Designing a nanobody against a polymerase beta nucleotidyltransferase domain

The target, a polymerase beta nucleotidyltransferase domain-containing protein from candidate phyla bacteria, possibly just one domain of it: MTDKEMKKRIKQIIFRHLPPKEYQVFLYGSRVTGKAWQWSDYDVGIMGKKPVPTMTLVEIEDDLENSDLPVMVEVVDFYKVGESFKQLALQKVESWN

The starting nanobody: QVQLVESGGGLVQAGDSLRLACAASGITSLIRKYGWFRQAPGKEREYIARISRRGRKTYYADSVKGRYTISRDNAKNTAYLQMNSLKPEDTANYYCAARDYLSSPRSDDLFDYWGQGTQVTVSS

Modelled complex:
């Protein structure tokens, strides 16, 4: 499975749970900064005007885990993160909607 | 909201096996992943293994791949690290870590909760 195919599958799973009009979804972390190596899973951020419900995050990650993806995907709700983490992570992102 | 306690460390001979356990308490139903780290004296902490919520996905550092197995028993709220074919260079303090869905990430660290560690010493 190629990187493009993995991204497409991850997007499909996430957007089944989150309306793209209400939430921005983006790739961040080492896969975007060029530092992707031995720790590199997909780090996916979500940002909306309200927090993602906790059980929605659980359902998204359970669906990702139960999929045929050969990698781990970590989904983080940026509504809740600390300001310094947000500023660092948002320096470089790949928007998915 | 989560407390982690490691156990199972000790002194062993090269080639031996050990199984570490990490018992979680507190609000454990929302733990999303566990990880294991180790730190030898005078060295930086090494991230060695991670397991997903349902246990279907795992990660291992190259230094331990093929020799170590991470697992979890969600009914017991416990993660395990099975360590086989141990070498003197595996001597370290081993730390369990966890992340839940309730904590806000403060840095790019992968984990929110840490145990106090358990010592593994492998003699030649």
């Amino acid at each position: 499975m190629t990187d493009k195919e993995m991204k497409k599958r991850i997007k499909q799973i996430i957007f089944r749970h989150l309306p793209p009009k209400e939430y921005q979804v983006f790739l961040y972390g080492s896969r975007v900064t060029g530092k992707a190596w031995q720790w590199s899973d997909y780090d996916v951020g979500i940002m909306g005007k309200k927090p993602v419900p906790t059980m929605t995050l659980v359902e998204i990650e359970d669906d990702l885990e139960n999929s045929d993806l050969p990698v781990m995907v970590e989904v983080v709700d940026f509504y809740k993160v600390g300001e310094s983490f947000k500023q660092l992570a948002l320096q470089k992102v790949e928007s998915w909607n | 909201q989560v407390q982690l306690v490691e156990s199972g460390g000790g002194l062993v001979q090269a080639g031996d096996s050990l199984r570490l356990a990490c018992a979680a308490s507190g609000i454990t139903s929302l733990i999303r992943k566990y990880g294991w780290f180790r730190q030898a004296p005078g060295k930086e902490r090494e991230y060695i293994a991670r397991i997903s919520r349902r246990g279907r996905k795992t990660y291992y550092a190259d230094s331990v791949k093929g020799r170590y197995t991470i697992s979890r028993d969600n009914a017991k709220n416990t993660a395990y690290l099975q360590m086989n074919s141990l070498k003197p260079e595996d001597t370290a303090n081993y730390y369990c870590a966890a992340r839940d869905y309730l904590s806000s990430p403060r840095s790019d660290d992968l984990f929110d909760y840490w145990g106090q560690g358990t010592q593994v010493t492998v003699s030649s």

The site combines an acidic stretch of target helix (Glu61, Asp62, Glu65), a strand bearing Glu74, and hydrophobic patches around Leu57, Met72 and Phe85. All three of the binder's CDR loops reach it. Every structure and outcome here is a model's prediction, plausible but unverified by experiment.

Numbering is sequential along each chain, with no antibody scheme. Mutated residues are the binder's, and the partners they touch are the target's. The baseline is the best design so far.

1. What is the likely effect of Y59I with P105N? Tyr59 in CDR2 has no steady partner, while Pro105 in CDR3 packs against Val76, Val81 and Phe85. Prediction: likely a loss in binding. Ile59 reaches Val71 and Met72, but Asn105 only grazes Phe85, and the binder shifts. A polar amide probably suits that hydrophobic patch poorly, though either mutation could contribute.

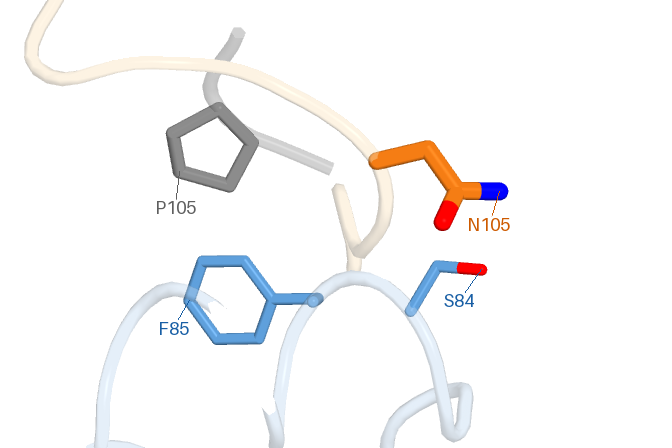
P105N near target Ser84 and Phe85, with the old binder laid onto the new pose; old side chains are gray, new ones orange and target residues blue. These views use one predicted model apiece and draw its polar contacts as dashes; the text counts only contacts that most of the models share.

2. Is the variant with Y101G and P105V predicted to bind more tightly or more loosely than the baseline? Both mutations lie in CDR3, where Tyr101 rests on Leu57, Val58 and Glu61 and hydrogen-bonds to Glu61, and Pro105 covers its hydrophobic patch. Prediction: more loosely. Gly101 holds nothing, Val105 keeps only Phe85, and the pose moves. New salt bridges elsewhere apparently cannot repay the lost packing.

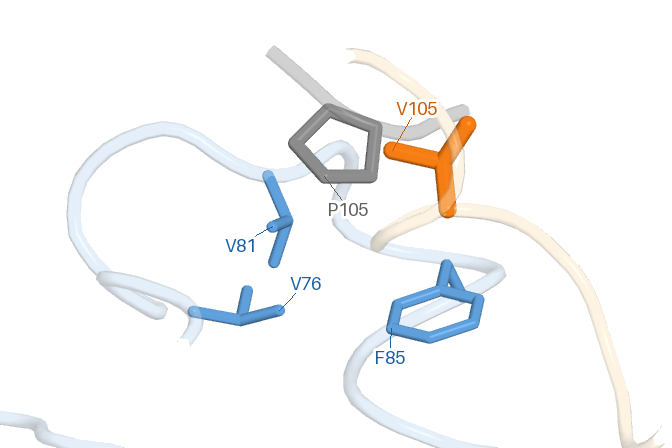
P105V beside target Val76, Val81 and Phe85.

3. How would predicted binding shift with R99K and L102F in CDR3? Arg99 forms a salt bridge with Glu74, and Leu102 has no steady contact. Prediction: it would probably weaken. Lys99 keeps the bridge and Phe102 finds no partner, but the pose shifts and binder Leu30 leaves target Thr54. The mutated residues' own contacts do not explain the loss.

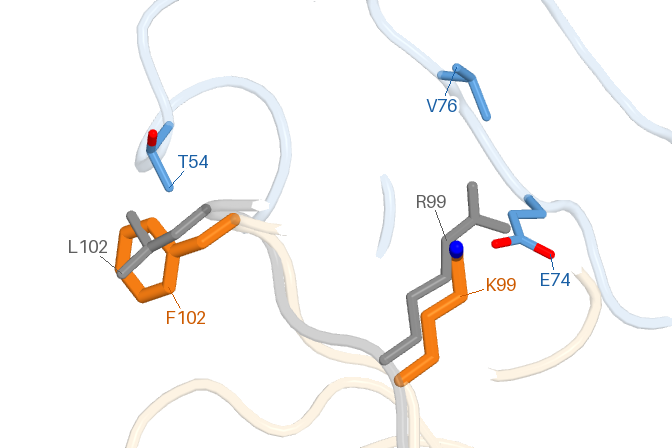
R99K and L102F with target Thr54, Glu74 and Val76.

4. Should R54K be considered a downgrade? Arg54 in CDR2 lies against Asp62 and Glu65, forming a salt bridge with the first and a hydrogen bond from its backbone to the second. Prediction: no, essentially a lateral move. Lys54 keeps the packing and backbone bond without the bridge, suggesting that this charge pair contributes little.

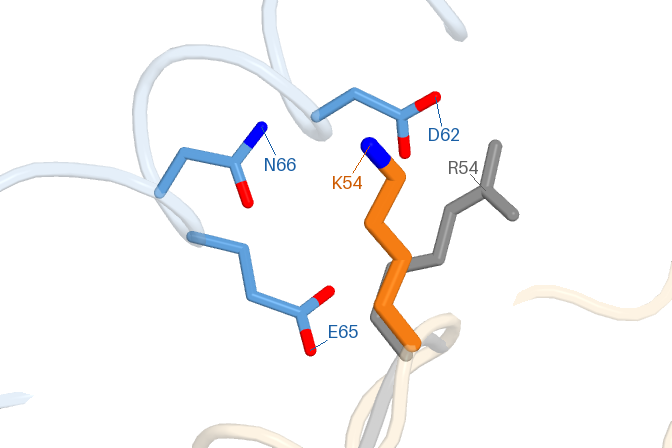
R54K beside target Asp62, Glu65 and Asn66.

5. Is R53V with R56E an improvement? In CDR2, Arg53 pairs with Asp62, Arg56 packs on Glu65 and Asn66, and both backbones bond to Glu65. Prediction: no, a large step backward. The model cannot place the binder reliably. Removing two positive charges and adding a negative one plausibly sets the loop against the acidic helix.

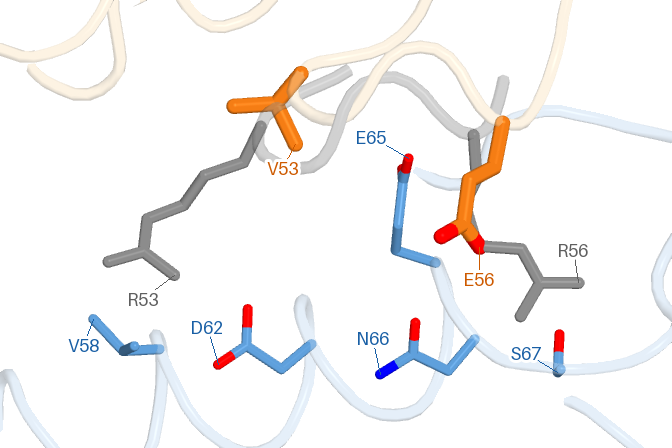
R53V and R56E with target Val58, Asp62, Glu65 and Asn66.

6. Is D108E expected to give the target a stronger partner? Asp108 in CDR3 has no lasting contact. Prediction: no, an equivalent one. The longer Glu108 just brushes Leu88, probably too peripheral a contact to matter.

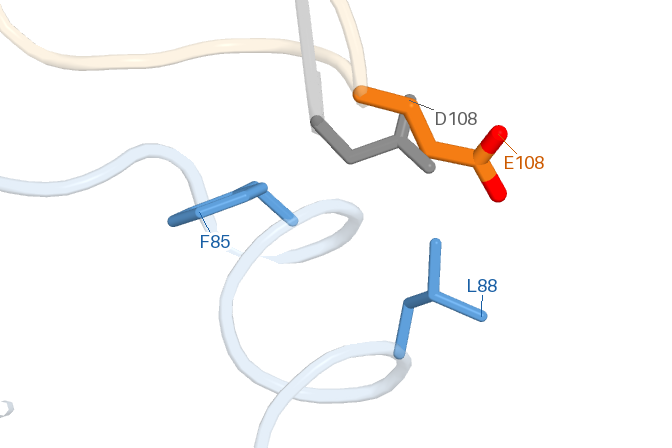
D108E near target Phe85 and Leu88.

7. What is the likely effect of R54Y with S107D? Arg54 sits on Asp62 and Glu65, while Ser107 in CDR3 skims Phe85. Prediction: likely a large loss in binding. No dependable pose emerges. A bulky ring may fit badly at 54, or added negative charge may disagree with this acidic target; the pair cannot separate these possibilities.

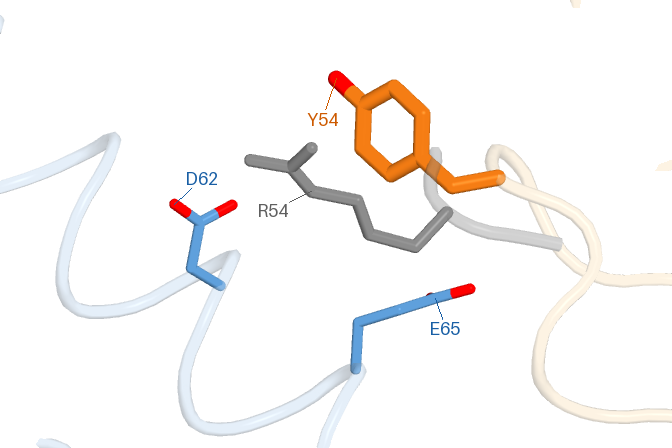
R54Y with target Asp62 and Glu65.

8. Is the R54L variant expected to bind more tightly or more loosely? The mutation replaces the same arginine, with its salt bridge to Asp62 and backbone bond to Glu65. Prediction: more tightly. Leu54 retains the backbone bond and packs on both acids, while binder Arg53 gains contact with target Val58. A compact side chain may let the loop settle better against the helix. R54L joins the baseline.

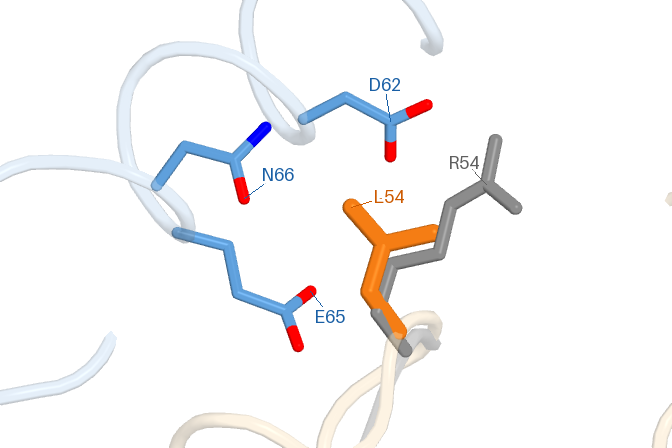
R54L beside target Asp62, Glu65 and Asn66.

9. How would modelled binding shift with L54Y and R106T? Leu54 rests on Asp62 and Glu65, and Arg106 in CDR3 only grazes Phe85. Prediction: it would likely weaken sharply. Tyr54 keeps only its packing on Glu65, Thr106 has no steady partner, and in the shifted pose binder Arg53 loses Asp62 and Val58. Two large losses now involve Tyr54, which implicates the ring without isolating it.

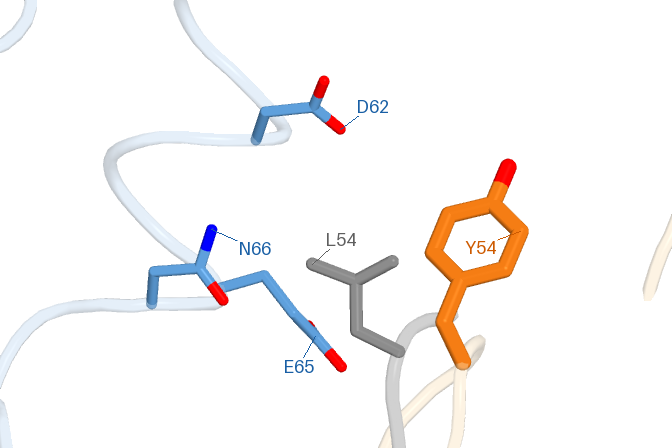
L54Y near target Asp62, Glu65 and Asn66.

10. Should R32K with P105A count as a downgrade? Arg32 in CDR1 bridges Glu61 and Glu74 and bonds to the Val75 backbone; Pro105 covers Val76, Val81 and Phe85. Prediction: no, it holds about level. Lys32 preserves both salt bridges but not the Val75 bond, and Ala105 touches only Val76. Retained charge and a small nonpolar residue seem sufficient.

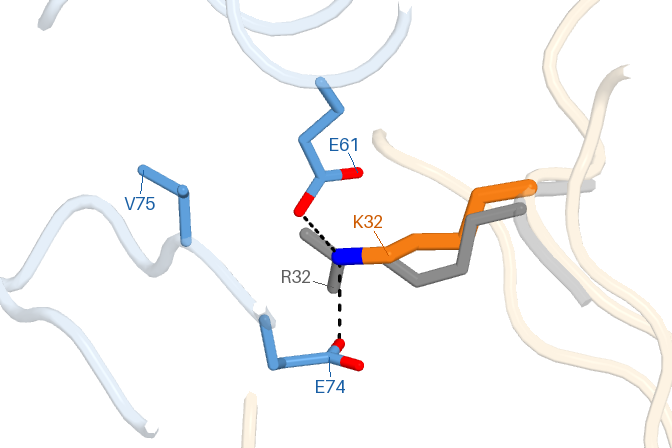
R32K with target Glu61, Glu74 and Val75.

11. Is Y101H an improvement? Tyr101 lies on Leu57, Val58 and Glu61, with a hydrogen bond to Glu61. Prediction: no, it is a major setback. His101 makes no steady contact, and binder Leu30, Arg53 and Ser104 each lose one. This lone mutation suggests that a smaller, more polar ring cannot anchor the binder on this largely hydrophobic patch.

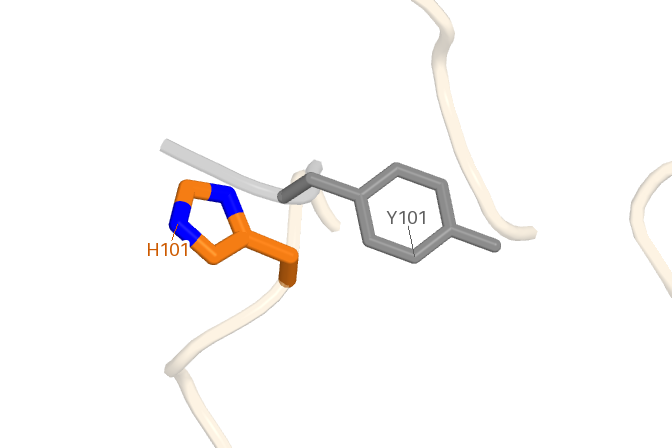
Y101H, with the old binder laid onto the new pose.

12. Are R53A and L54R expected to give the target a stronger partner? Arg53 contacts Val58, bridges to Asp62 and bonds through its backbone to Glu65; Leu54 packs alongside. Prediction: no, a far weaker one. Ala53 hardly reaches Glu65, and the binder moves although Arg54 bridges to Asp62. Arginine at 54 apparently cannot stand in for Arg53, though this variant also undoes the earlier gain.

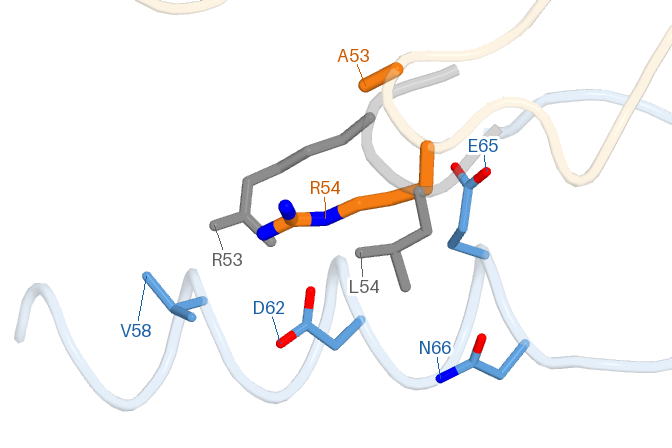
R53A and L54R with target Val58, Asp62, Glu65 and Asn66.

13. What is the likely effect of K57F with Y101F? Lys57 in CDR2 bonds to the backbones of Glu65, Ser67 and Leu69, while Tyr101 packs on the helix and bonds to Glu61. Prediction: likely a gain in binding. Phe57 spreads over Glu65, Pro70, Val71 and Met72, and binder Arg56 takes over the three backbone bonds. Phe101 keeps its packing, so the hydroxyl looks dispensable. Added hydrophobic burial plausibly helps, though neither mutation can claim sole credit. Both enter the baseline.

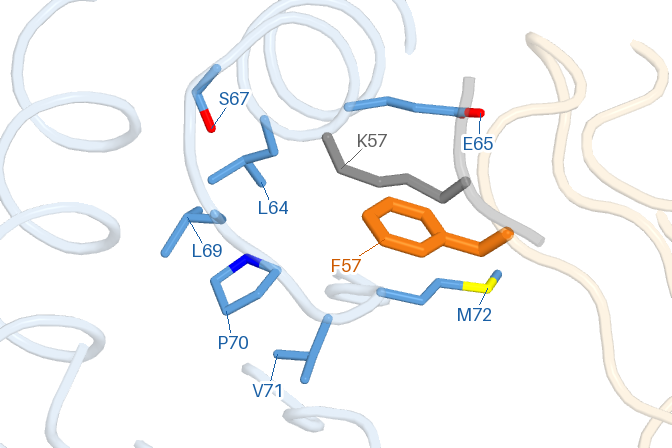
K57F beside target Glu65, Pro70, Val71 and Met72.

14. Is the variant with R32Y and F57W predicted to bind more tightly or more loosely? Arg32 bridges to Glu61, packs on Glu74 and bonds to the Val75 backbone; Phe57 covers Glu65 and Pro70 through Met72. Prediction: neither; it is expected to bind about as well. Tyr32 hydrogen-bonds to Glu61 and the Val73 backbone, and Trp57 extends to Leu64 and Val73. A lost salt bridge and losses at binder Leu30 and Arg56 may offset these additions.

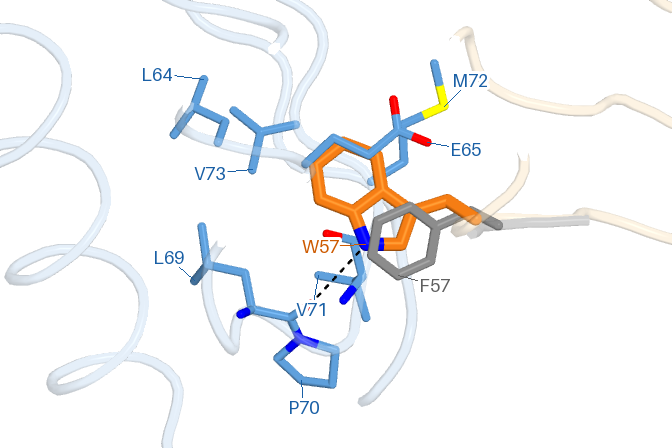
F57W among target Leu64, Glu65, Leu69, Val71, Met72 and Val73.

15. How would predicted binding shift with R56K? Arg56 packs on Glu65 and bonds to the backbones of Glu65, Ser67 and Leu69. Prediction: it would probably not shift. Lys56 reproduces every contact, so either positive group seems able to serve these backbone carbonyls.

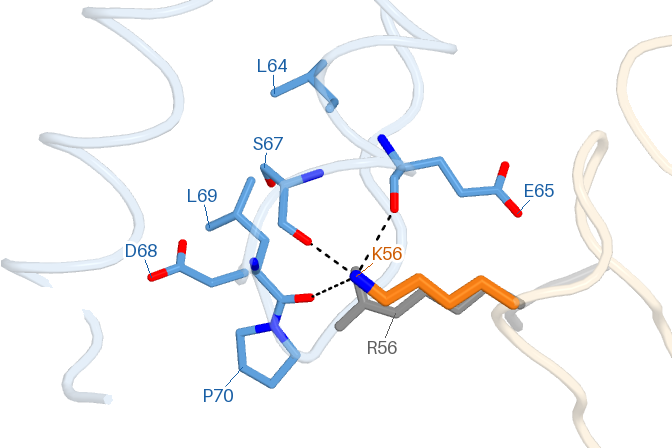
R56K with target Glu65, Ser67 and Leu69.

16. Should R32K with S104G be considered a downgrade? Arg32 engages Glu61, Glu74 and Val75, while Ser104 in CDR3 packs on Lys80 and bonds to its backbone. Prediction: no, an upgrade. Lys32 bridges both glutamates and keeps the Val75 bond; Gly104 only skims Lys80 and Val81. The added bridge or a more accommodating loop could be responsible, since neither mutation is tested alone. Both are carried forward.

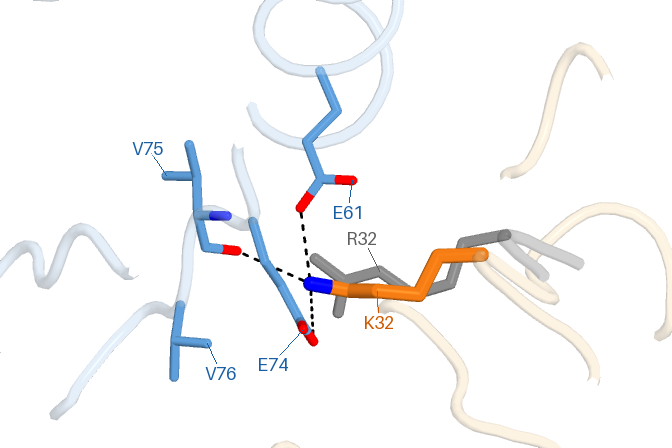
R32K with target Glu61, Glu74, Val75 and Val76.

17. Is L54A with D108N an improvement? Leu54 packs on Asp62 and Glu65, and Asp108 brushes Phe85 and Leu88. Prediction: no, it is on par. Ala54 gives up Asp62 but keeps its packing and backbone bond with Glu65, and Asn108 settles on Leu88. Position 54 may need little side chain, unless Asn108 is compensating.

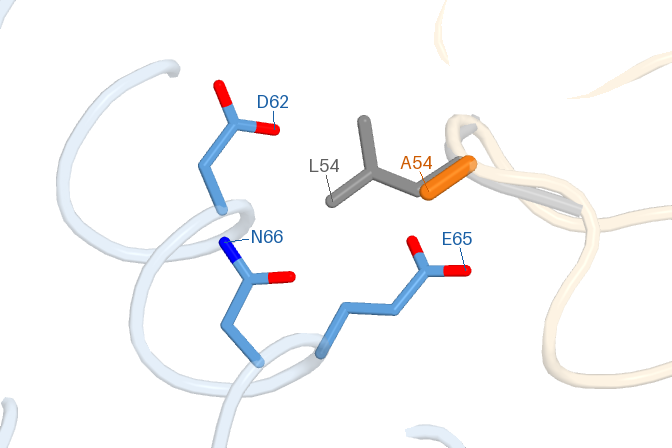
L54A beside target Asp62, Glu65 and Asn66.

The best design is variant 16, carrying R32K, R54L, K57F, Y101F and S104G. It is predicted to bind far better than the starting nanobody, with a confidently modelled interface.

Its sequence: QVQLVESGGGLVQAGDSLRLACAASGITSLIKKYGWFRQAPGKEREYIARISRLGRFTYYADSVKGRYTISRDNAKNTAYLQMNSLKPEDTANYYCAARDFLSGPRSDDLFDYWGQGTQVTVSS

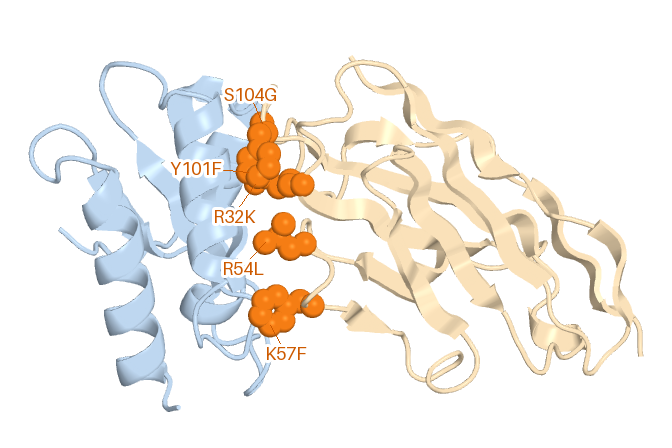
The final complex, with the target pale blue, the binder pale orange and side chains that differ from the start as orange spheres.

What does this target want? The predictions favor positive binder residues facing its acids: Lys32 between Glu61 and Glu74, Lys33 and Arg99 at Glu74, Arg50 at Asp41, and Arg53 at Asp62. The CDR2 backbone holds target Glu65, while arginine or lysine at binder position 56 serves the neighboring backbone carbonyls. Position 54 needs no charge and does well with leucine.

The predictions also favor hydrophobic rings at binder positions 57 and 101, the first over target Pro70, Val71 and Met72, the second over Leu57 and Val58. Proline at 105 fits the Val76, Val81 and Phe85 patch, with glycine accommodated at 104. They argue against histidine at 101 and, less certainly because the mutations come in pairs, against glycine at 101, tyrosine at 54, loss of Arg53, an acid at 56 and asparagine at 105.